# Redesigning a nanobody against 2-iminobutanoate/2-iminopropanoate deaminase

Our target is a bacterial 2-iminobutanoate/2-iminopropanoate deaminase: MITYINPPQLGDYSGSGLSSGTATDRFVYAAGLALDQNTMKRRADAETIADEVRICLENIGIILAEQGLTLRNVVKTTCYLRDETYRGEFITAYKAVFDPGPYPARCSFVLGLASNLRVQIEAVAAKNADET

Our starting binder is a nanobody, a single antibody domain: QLQLQESGPGLVKPSETLSLTCTVSGGFKLTILYFYGWIRQPPGKGLEWIGHISVTGVTKYEPSLENRVTISVDTSKNQFSLKLSSVTAADTAVYYCARFEGRNKIDHRGQGTLVTVSS

Co-folded model of the target and the binder:
């Protein structure tokens, strides 16, 4: 069974044909954007790259919390940067959220992003109970 | 090392509000990596989960307590709190603050504080 996750505080994206997250029995899939749902532009409080990274991961945390999970349950992130020059600040901010580790598997890309966003992050989290 | 310390009155009168604060210390801060919340152990009984909060304000409460409980977080003070209203003798317990991973798995808990509800 697939659960569709749309926390009210992240806005309603059904008019654009997406959910904030989805879940199966074993995994949660979540998209983190620093998007203002009223203007459809990057949030004003995403002033720095570090702010934008933090907001992306906070929004992923909100989605995961609907399924009783935290960022400790994230197994994989895919990260999108609009410009290579953001990489240093991105890594520092991202690491600070997950410190002291362990860290999710991560792949990152440099590409164009919509809505004046500089960073987007998507995540996969595991629902698995401990095997012991 | 991570330390969680409960504080608040040990005696509360019936119908009043039980109020506790947990201070996180030892070089650790409240983070979005965990939930923060409260459990209790009534005399002669097992541990009971009360609820938890994320630093972004997402709460979840035990359904039987939901109408009487408020959990709050103050990241600037590195603290989170419990308020349990309209207490009765059934609310007498040792109260622990705790840091949780997903699925209510306790990562760390405090030493606990006895709260007695008595006239």
């Amino acid at each position: 069974m697939i659960t569709y996750i749309n926390p009210p505080q992240l806005g309603d994206y059904s008019g654009s044909g997406l959910s904030s997250g989805t879940a199966t029995d074993r995994f949660v899939y979540a998209a983190g954007l620093a998007l203002d749902q009223n203007t459809m532009k990057r949030r004003a409080d995403a002033e720095t790259i570090a702010d934008e990274v933090r907001i992306c991961l906070e929004n992923i945390g909100i989605i995961l919390a609907e399924q009783g999970l935290t960022l400790r349950n994230v197994v994989k992130t895919t990260c999108y940067l609009r410009d290579e020059t953001y990489r240093g600040e991105f890594i520092t901010a991202y690491k600070a959220v997950f410190d002291p580790g362990p860290y999710p598997a991560r792949c990152s890309f440099v590409l164009g992003l919509a809505s004046n966003l500089r960073v987007q992050i998507e995540a996969v989290a595991a629902k698995n109970a401990d095997e012991t | 090392q991570l330390q969680l310390q409960e504080s608040g009155p040990g005696l509360v009168k019936p119908s009043e509000t039980l109020s506790l604060t947990c201070t996180v210390s030892g070089g650790f801060k409240l983070t979005i990596l965990y939930f923060y919340g409260w459990i209790r152990q009534p005399p002669g009984k097992g541990l009971e989960w009360i609820g938890h909060i994320s630093v972004t304000g997402v709460t979840k409460y035990e359904p039987s307590l939901e109408n009487r409980v408020t959990i709050s977080v103050d990241t600037s003070k590195n603290q989170f709190s419990l308020k349990l209203s309209s207490v009765t003798a059934a609310d007498t317990a040792v109260y622990y603050c705790a840091r949780f991973e997903g699925r209510n798995k306790i990562d760390h808990r405090g030493q606990g504080t006895l709260v007695t509800v008595s006239s």

Residues are numbered sequentially along each chain, without an antibody numbering scheme. All structures and outcomes here come from computation, and none from experiment.

The site centres on a short target loop, Gly68, Leu69 and Thr70, with helical residues on either side. The binder's first recognition loop, CDR1, covers much of it. Its Ile32 rests on target Leu57, Glu58, Leu71 and Val97. Binder Leu33 lies against target Leu71, Arg72 and Phe98, and its backbone hydrogen-bonds to Thr70. Binder Tyr34 leans on target Arg72, and binder Phe35 covers target Ala65 and the short loop.

From CDR2, Thr56 and Val58 meet the target helix carrying Glu58, Ile62 and Ala65. From CDR3, Arg103 reaches target Gly68, Leu69 and Lys127. Each variant is made from, and compared with, the best design so far, which we call the current lead.

## Leu33Ile

If Leu33Ile is made, the binder is predicted to bind the target far worse. Leucine fits against target Leu71, Arg72 and Phe98, but with isoleucine the complex cannot be modelled reliably. The two are equal in size and both hydrophobic, so side-chain shape may matter here.

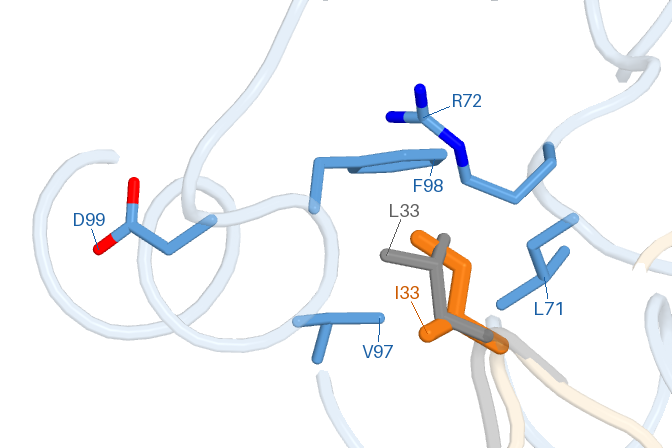
Leu33Ile, with the old side chain in gray, the new one in orange, and target residues including Leu71, Arg72 and Phe98 in blue. Only one of the repeated predictions is pictured each time, with dashes for its possible hydrogen bonds; only those that persist from model to model count as bonds in the text.

## Gly102Leu

Variant Gly102Leu has far lower predicted affinity than the current lead. This CDR3 glycine only grazes target Gly68, Leu69, Thr70 and Asn73. Leucine may be too bulky for the space, though there is no dependable bound structure in which to check.

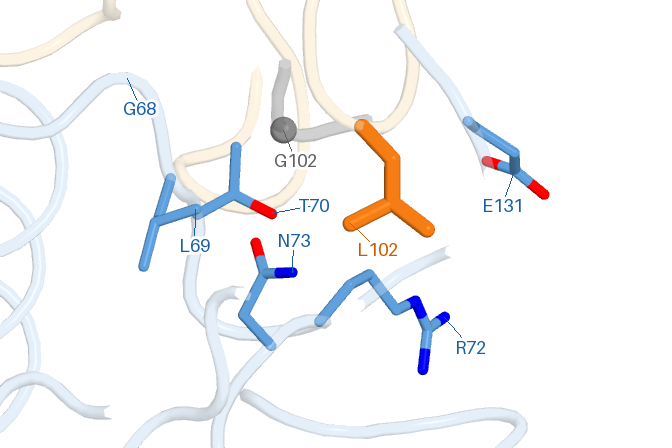
Gly102Leu beside target Gly68, Leu69, Thr70 and Asn73.

## Arg103Gln

Scoring Arg103Gln predicts better binding. Glutamine keeps the backbone-to-backbone hydrogen bond with target Gly68 and the contact with Leu69. Where arginine bonds to the backbone of target Lys127, glutamine bonds to that of Asn128 and nestles against both residues. A shorter, neutral side chain may be more comfortable beside a lysine. This variant becomes the current lead.

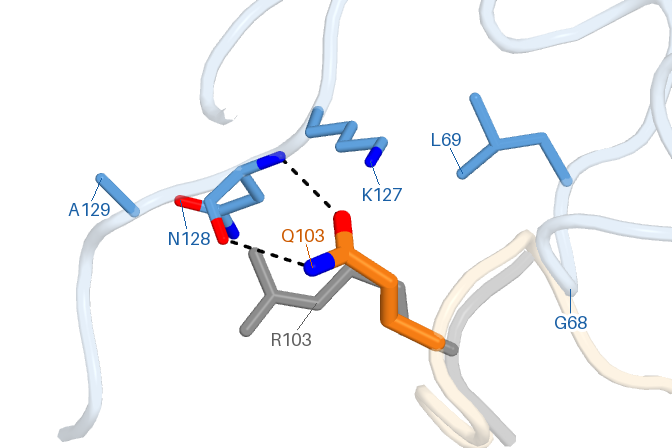
Arg103Gln with target Gly68, Leu69, Lys127 and Asn128.

## Phe35Tyr

If we make Phe35Tyr, we expect much poorer binding. Tyrosine stays on target Ala65, Leu69 and Thr70 and adds a hydrogen bond to the Leu69 backbone, but loses phenylalanine's contact with Gly68. Burying a hydroxyl means stripping away its water, a cost the new bond may not repay.

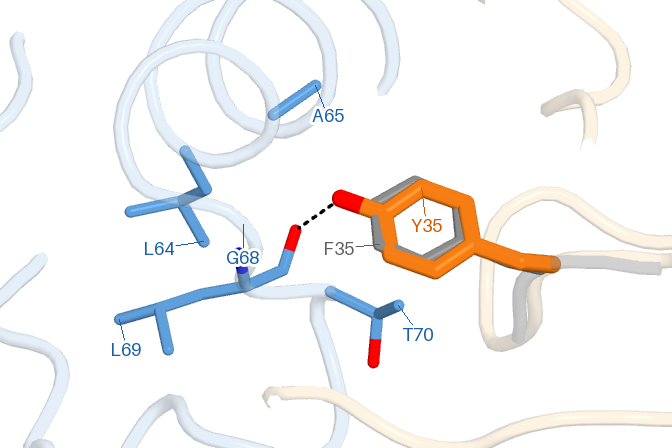
Phe35Tyr against target Ala65, Gly68, Leu69 and Thr70.

## Ser54Leu and Phe100Leu

The variant combining Ser54Leu and Phe100Leu has higher predicted affinity than the current lead. In CDR2, Ser54 has no consistent partner, whereas leucine reaches target Ala65, a reasonable hydrophobic match. In CDR3, position 100 only brushes target Thr70, before and after. Meanwhile, binder Val58 leaves target Ala65, and binder Gln103 leaves target Lys127. This comparison cannot divide the credit, and both replacements are carried forward.

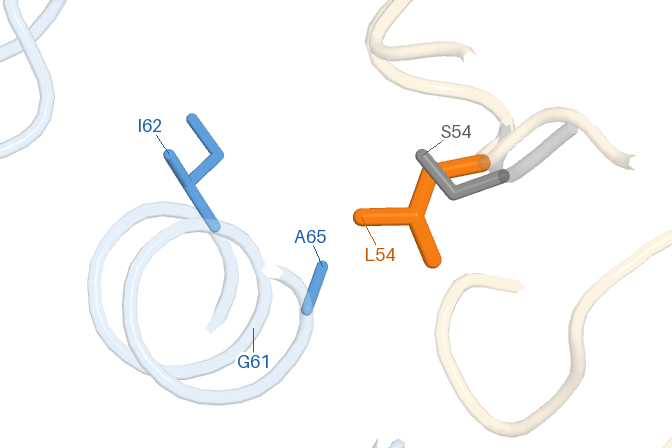
Ser54Leu facing target Gly61, Ile62 and Ala65.

## Gly102Asn and Gln103Pro

Modelling Gly102Asn with Gln103Pro suggests poorer binding. Asparagine gains a contact with target Glu131, and binder Tyr34 gains a hydrogen bond to target Arg72. Proline, however, gives up glutamine's hydrogen bonds to target Gly68 and Asn128 and its packing on Leu69 and Asn128. Proline lacks a backbone NH and restricts loop shape, which could explain the loss, but either replacement may contribute.

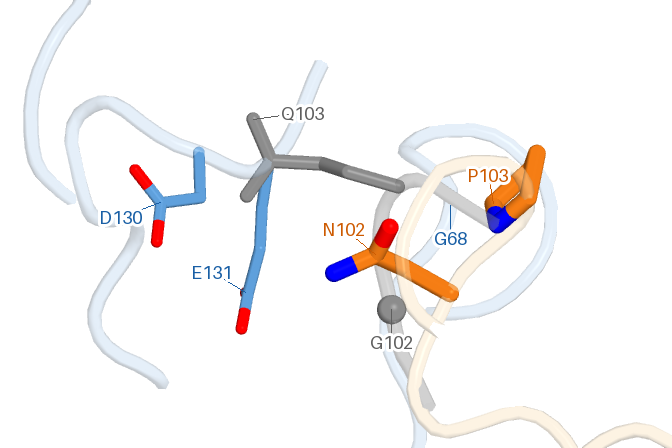
Gly102Asn and Gln103Pro near target Gly68, Asp130 and Glu131, with the old binder superimposed on the new pose.

## Glu101Tyr

If Glu101Tyr is introduced, predicted binding gets worse. The CDR3 glutamate hardly meets target Thr70, while tyrosine lies against target Arg72, so the contacts alone do not explain the decline. Perhaps a negative charge near that arginine is worth more than a ring.

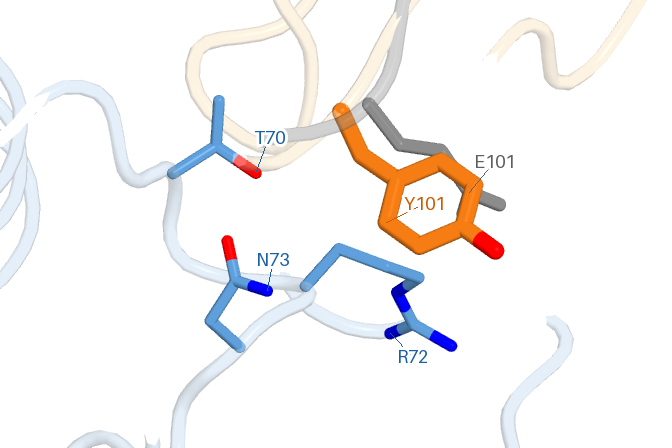
Glu101Tyr with target Thr70, Arg72 and Asn73.

## Leu33Arg

Variant Leu33Arg falls far below the current lead in computed affinity. Arginine keeps the backbone bond to target Thr70 and adds hydrogen bonds to the target backbone at Phe98, Asp99 and Gly101. But it loses target Leu71 and puts a positive charge beside target Arg72. Repulsion and a poorer hydrophobic fit probably outweigh the added bonds.

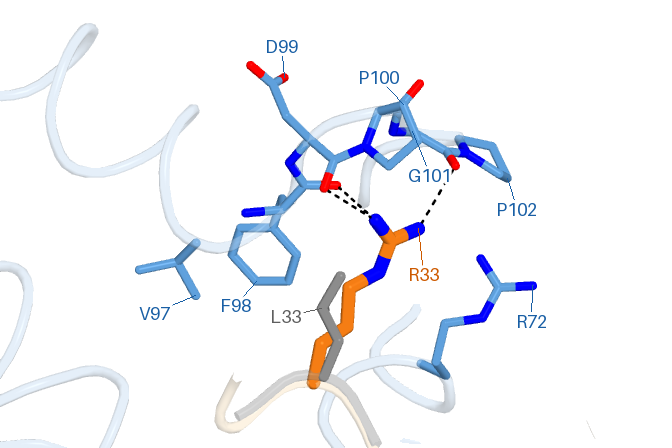
Leu33Arg among target Arg72, Phe98, Asp99 and Gly101.

## Phe35Tyr in a different background

Scoring Phe35Tyr on the updated lead again predicts far poorer binding. This time tyrosine retains all of phenylalanine's partners, including target Gly68, and still bonds to the Leu69 backbone. Losing Gly68 therefore cannot explain both results, and the hydroxyl itself is the likelier problem.

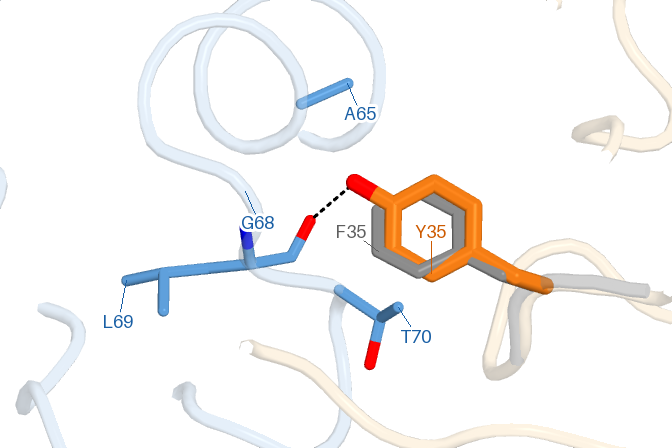
Phe35Tyr over target Ala65, Gly68, Leu69 and Thr70.

## Ile32Lys and Leu33Ile

If Ile32Lys and Leu33Ile are made together, the binder is expected to bind far worse. Position 32 trades hydrophobic contact with target Leu71 for contact with target Glu58. Binder Ile33 keeps the same partners as leucine, so any misfit there is subtle. Since Leu33Ile alone is already very damaging in the predictions, we cannot say what the lysine contributes.

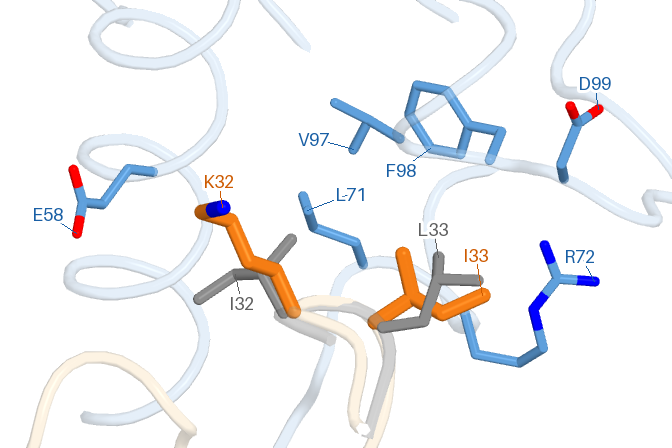
Ile32Lys and Leu33Ile with target Glu58, Leu71, Arg72 and Phe98.

## Tyr34Thr

For variant Tyr34Thr, modelled affinity is much lower than for the current lead. Tyrosine offers target Arg72 a broad aromatic surface, a common partner for arginine. Threonine loses that contact and only skims target Thr70, apparently too short to substitute.

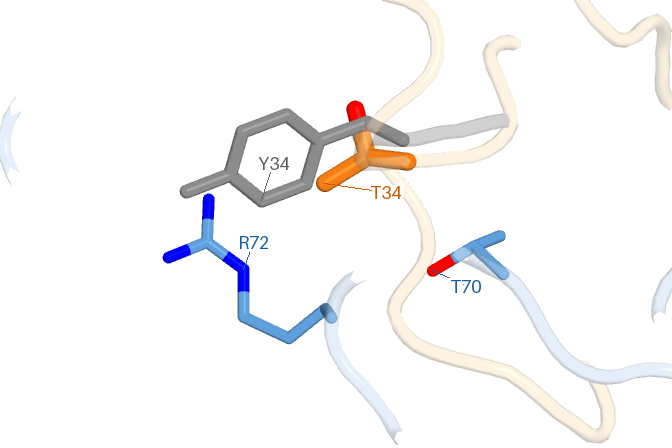
Tyr34Thr beside target Thr70 and Arg72.

## Phe35Gln

The calculation for Phe35Gln suggests far poorer binding. Glutamine bonds to the backbone of target Leu69 and stays on Thr70, but the packing over Ala65, Gly68 and Leu69 disappears. New contacts from binder Val58 to target Gln9, and from binder Gln103 to target Glu131, do not compensate. As with tyrosine, a polar group seems to suit this patch less well than a plain ring.

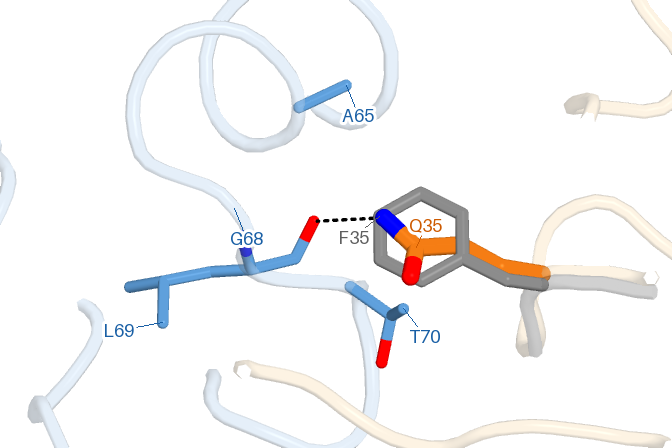
Phe35Gln near target Ala65, Gly68, Leu69 and Thr70.

## Leu33Phe

If we make Leu33Phe, predicted binding drops sharply. Phenylalanine keeps the backbone bond to target Thr70 and still meets Leu71, Arg72 and Phe98, so the contacts offer no explanation. Together with isoleucine and arginine, it suggests a spot that prefers leucine's particular shape.

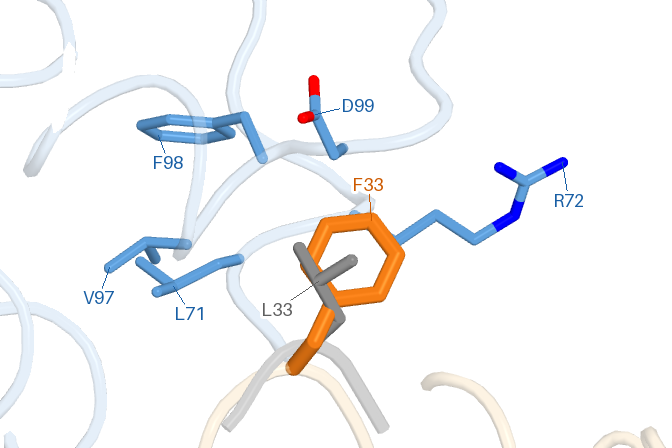
Leu33Phe against target Leu71, Arg72 and Phe98.

## Leu100Ile

Variant Leu100Ile is similar to the current lead in predicted affinity. Either side chain makes only glancing contact with target Thr70, and binder Gln103 regains target Lys127 without evident benefit. The swap that matters so much at position 33 is tolerated at this peripheral position. The current lead keeps leucine.

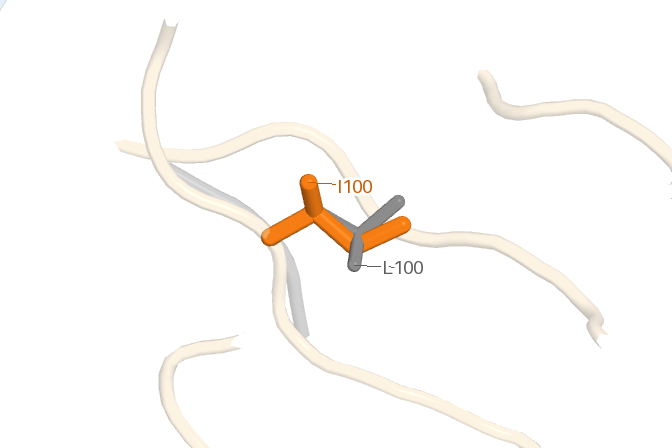
Leu100Ile, with no target residue near enough to be shown.

## Gly102Ser

Scoring Gly102Ser predicts far better binding. Where glycine only grazes the surface, serine rests on target Leu69 and hydrogen-bonds to target Glu131. Next door, binder Glu101 gains a backbone hydrogen bond to target Thr70 and a contact with Arg72.

Binder Gln103 settles onto target Gly68, giving up its Leu69 contact and Asn128 bond, and binder Thr56 leaves target Ile62. A small hydrogen-bond donor seems to fit where leucine does not, and may help seat CDR3 along the target loop. This variant becomes the current lead.

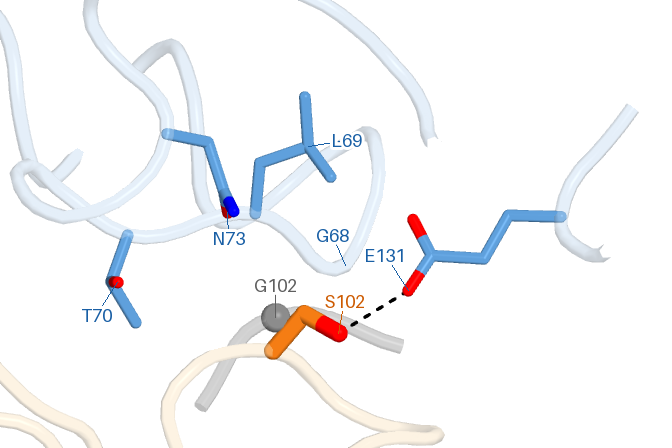
Gly102Ser with target Gly68, Leu69, Thr70 and Glu131.

## Phe35His and Glu101Asp

If Phe35His and Glu101Asp are both made, we expect far weaker binding. In the current lead, Phe35 covers the target loop and Glu101 engages target Thr70 and Arg72. With a more polar ring and a shorter acid, no trustworthy bound arrangement emerges. Histidine would fit the pattern at position 35, but the two effects cannot be separated.

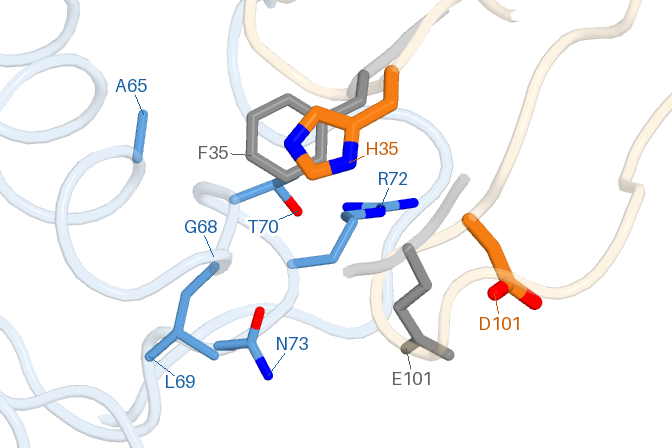
Phe35His and Glu101Asp near target Ala65, Leu69, Thr70 and Arg72.

## Leu54Tyr and Ser102Ala

The variant with Leu54Tyr and Ser102Ala has lower computed affinity than the current lead. Binder Leu54 by now only brushes the target helix, whereas tyrosine lies against its Gly61 and Ile62, and binder Thr56 regains target Ile62. Alanine loses serine's bond to target Glu131 and its packing on Leu69. The missing hydroxyl is a plausible cause, although tyrosine is never tested alone.

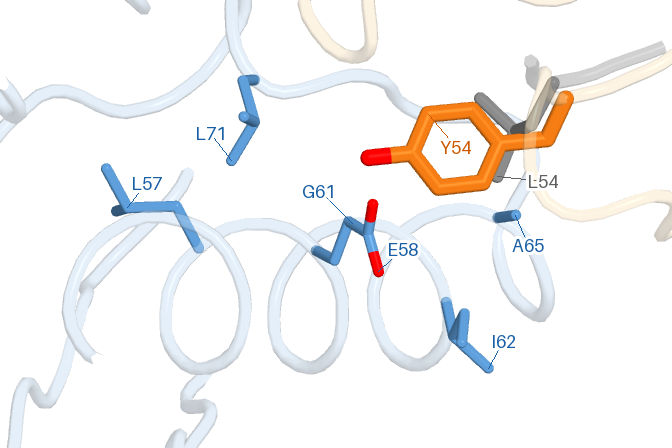
Leu54Tyr facing target Glu58, Gly61, Ile62 and Ala65.

## Leu100Phe

Modelling Leu100Phe suggests essentially unchanged binding. The restored phenylalanine, like leucine, scarcely reaches target Thr70, and the current lead stays as it is. This hints that Ser54Leu supplies the earlier joint gain, though the background now differs.

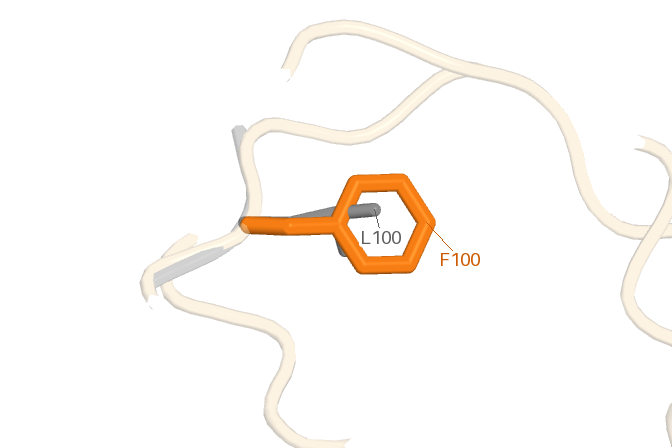
Leu100Phe, with no target residue within drawing distance.

## The resulting design

The best design overall carries Ser54Leu, Phe100Leu, Gly102Ser and Arg103Gln: QLQLQESGPGLVKPSETLSLTCTVSGGFKLTILYFYGWIRQPPGKGLEWIGHILVTGVTKYEPSLENRVTISVDTSKNQFSLKLSSVTAADTAVYYCARLESQNKIDHRGQGTLVTVSS

It is predicted to bind far better than the starting nanobody, and its interface is modelled with confidence. CDR1 is unchanged in sequence, although its Leu33 now also forms a backbone-to-backbone hydrogen bond with target Arg72.

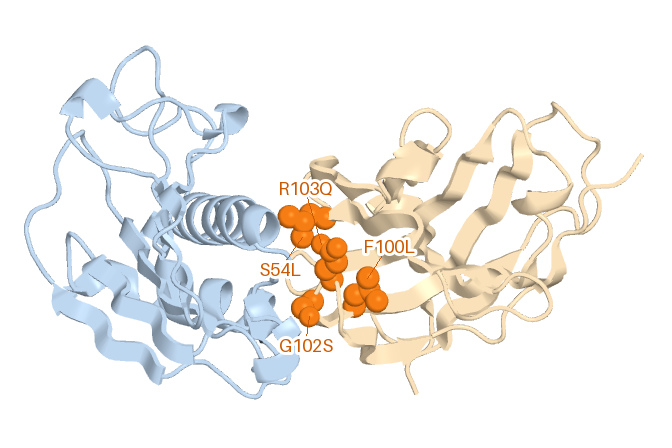
The whole final complex, with the target in pale blue, the binder in pale orange, and side chains that differ from the start as orange spheres.

## What this target wants

The predictions favor a hydrophobic, precisely shaped CDR1. That means leucine at binder position 33 against target Leu71, Arg72 and Phe98, tyrosine at 34 against target Arg72, and phenylalanine at 35 over target Ala65 and the short loop. Binder Ile32 extends this surface, though it is never changed alone.

In CDR3, they favor glutamate at 101 near target Arg72, a small hydrogen-bonding serine at 102 for target Glu131, and neutral glutamine at 103, with backbone bonds to target Thr70 and Gly68. Binder position 100 accepts leucine, isoleucine or phenylalanine, and leucine at 54 is a more tentative preference.

They disfavor polar groups at binder position 35, a different shape or a positive charge at 33, a short side chain at 34, and bulky replacements at 101 or 102. Proline at 103 is also suspect. An added hydrogen bond is no guarantee of better predicted binding: it accompanies the large gain at 102, but never makes up for replacing the hydrophobic side chains at 33 or 35.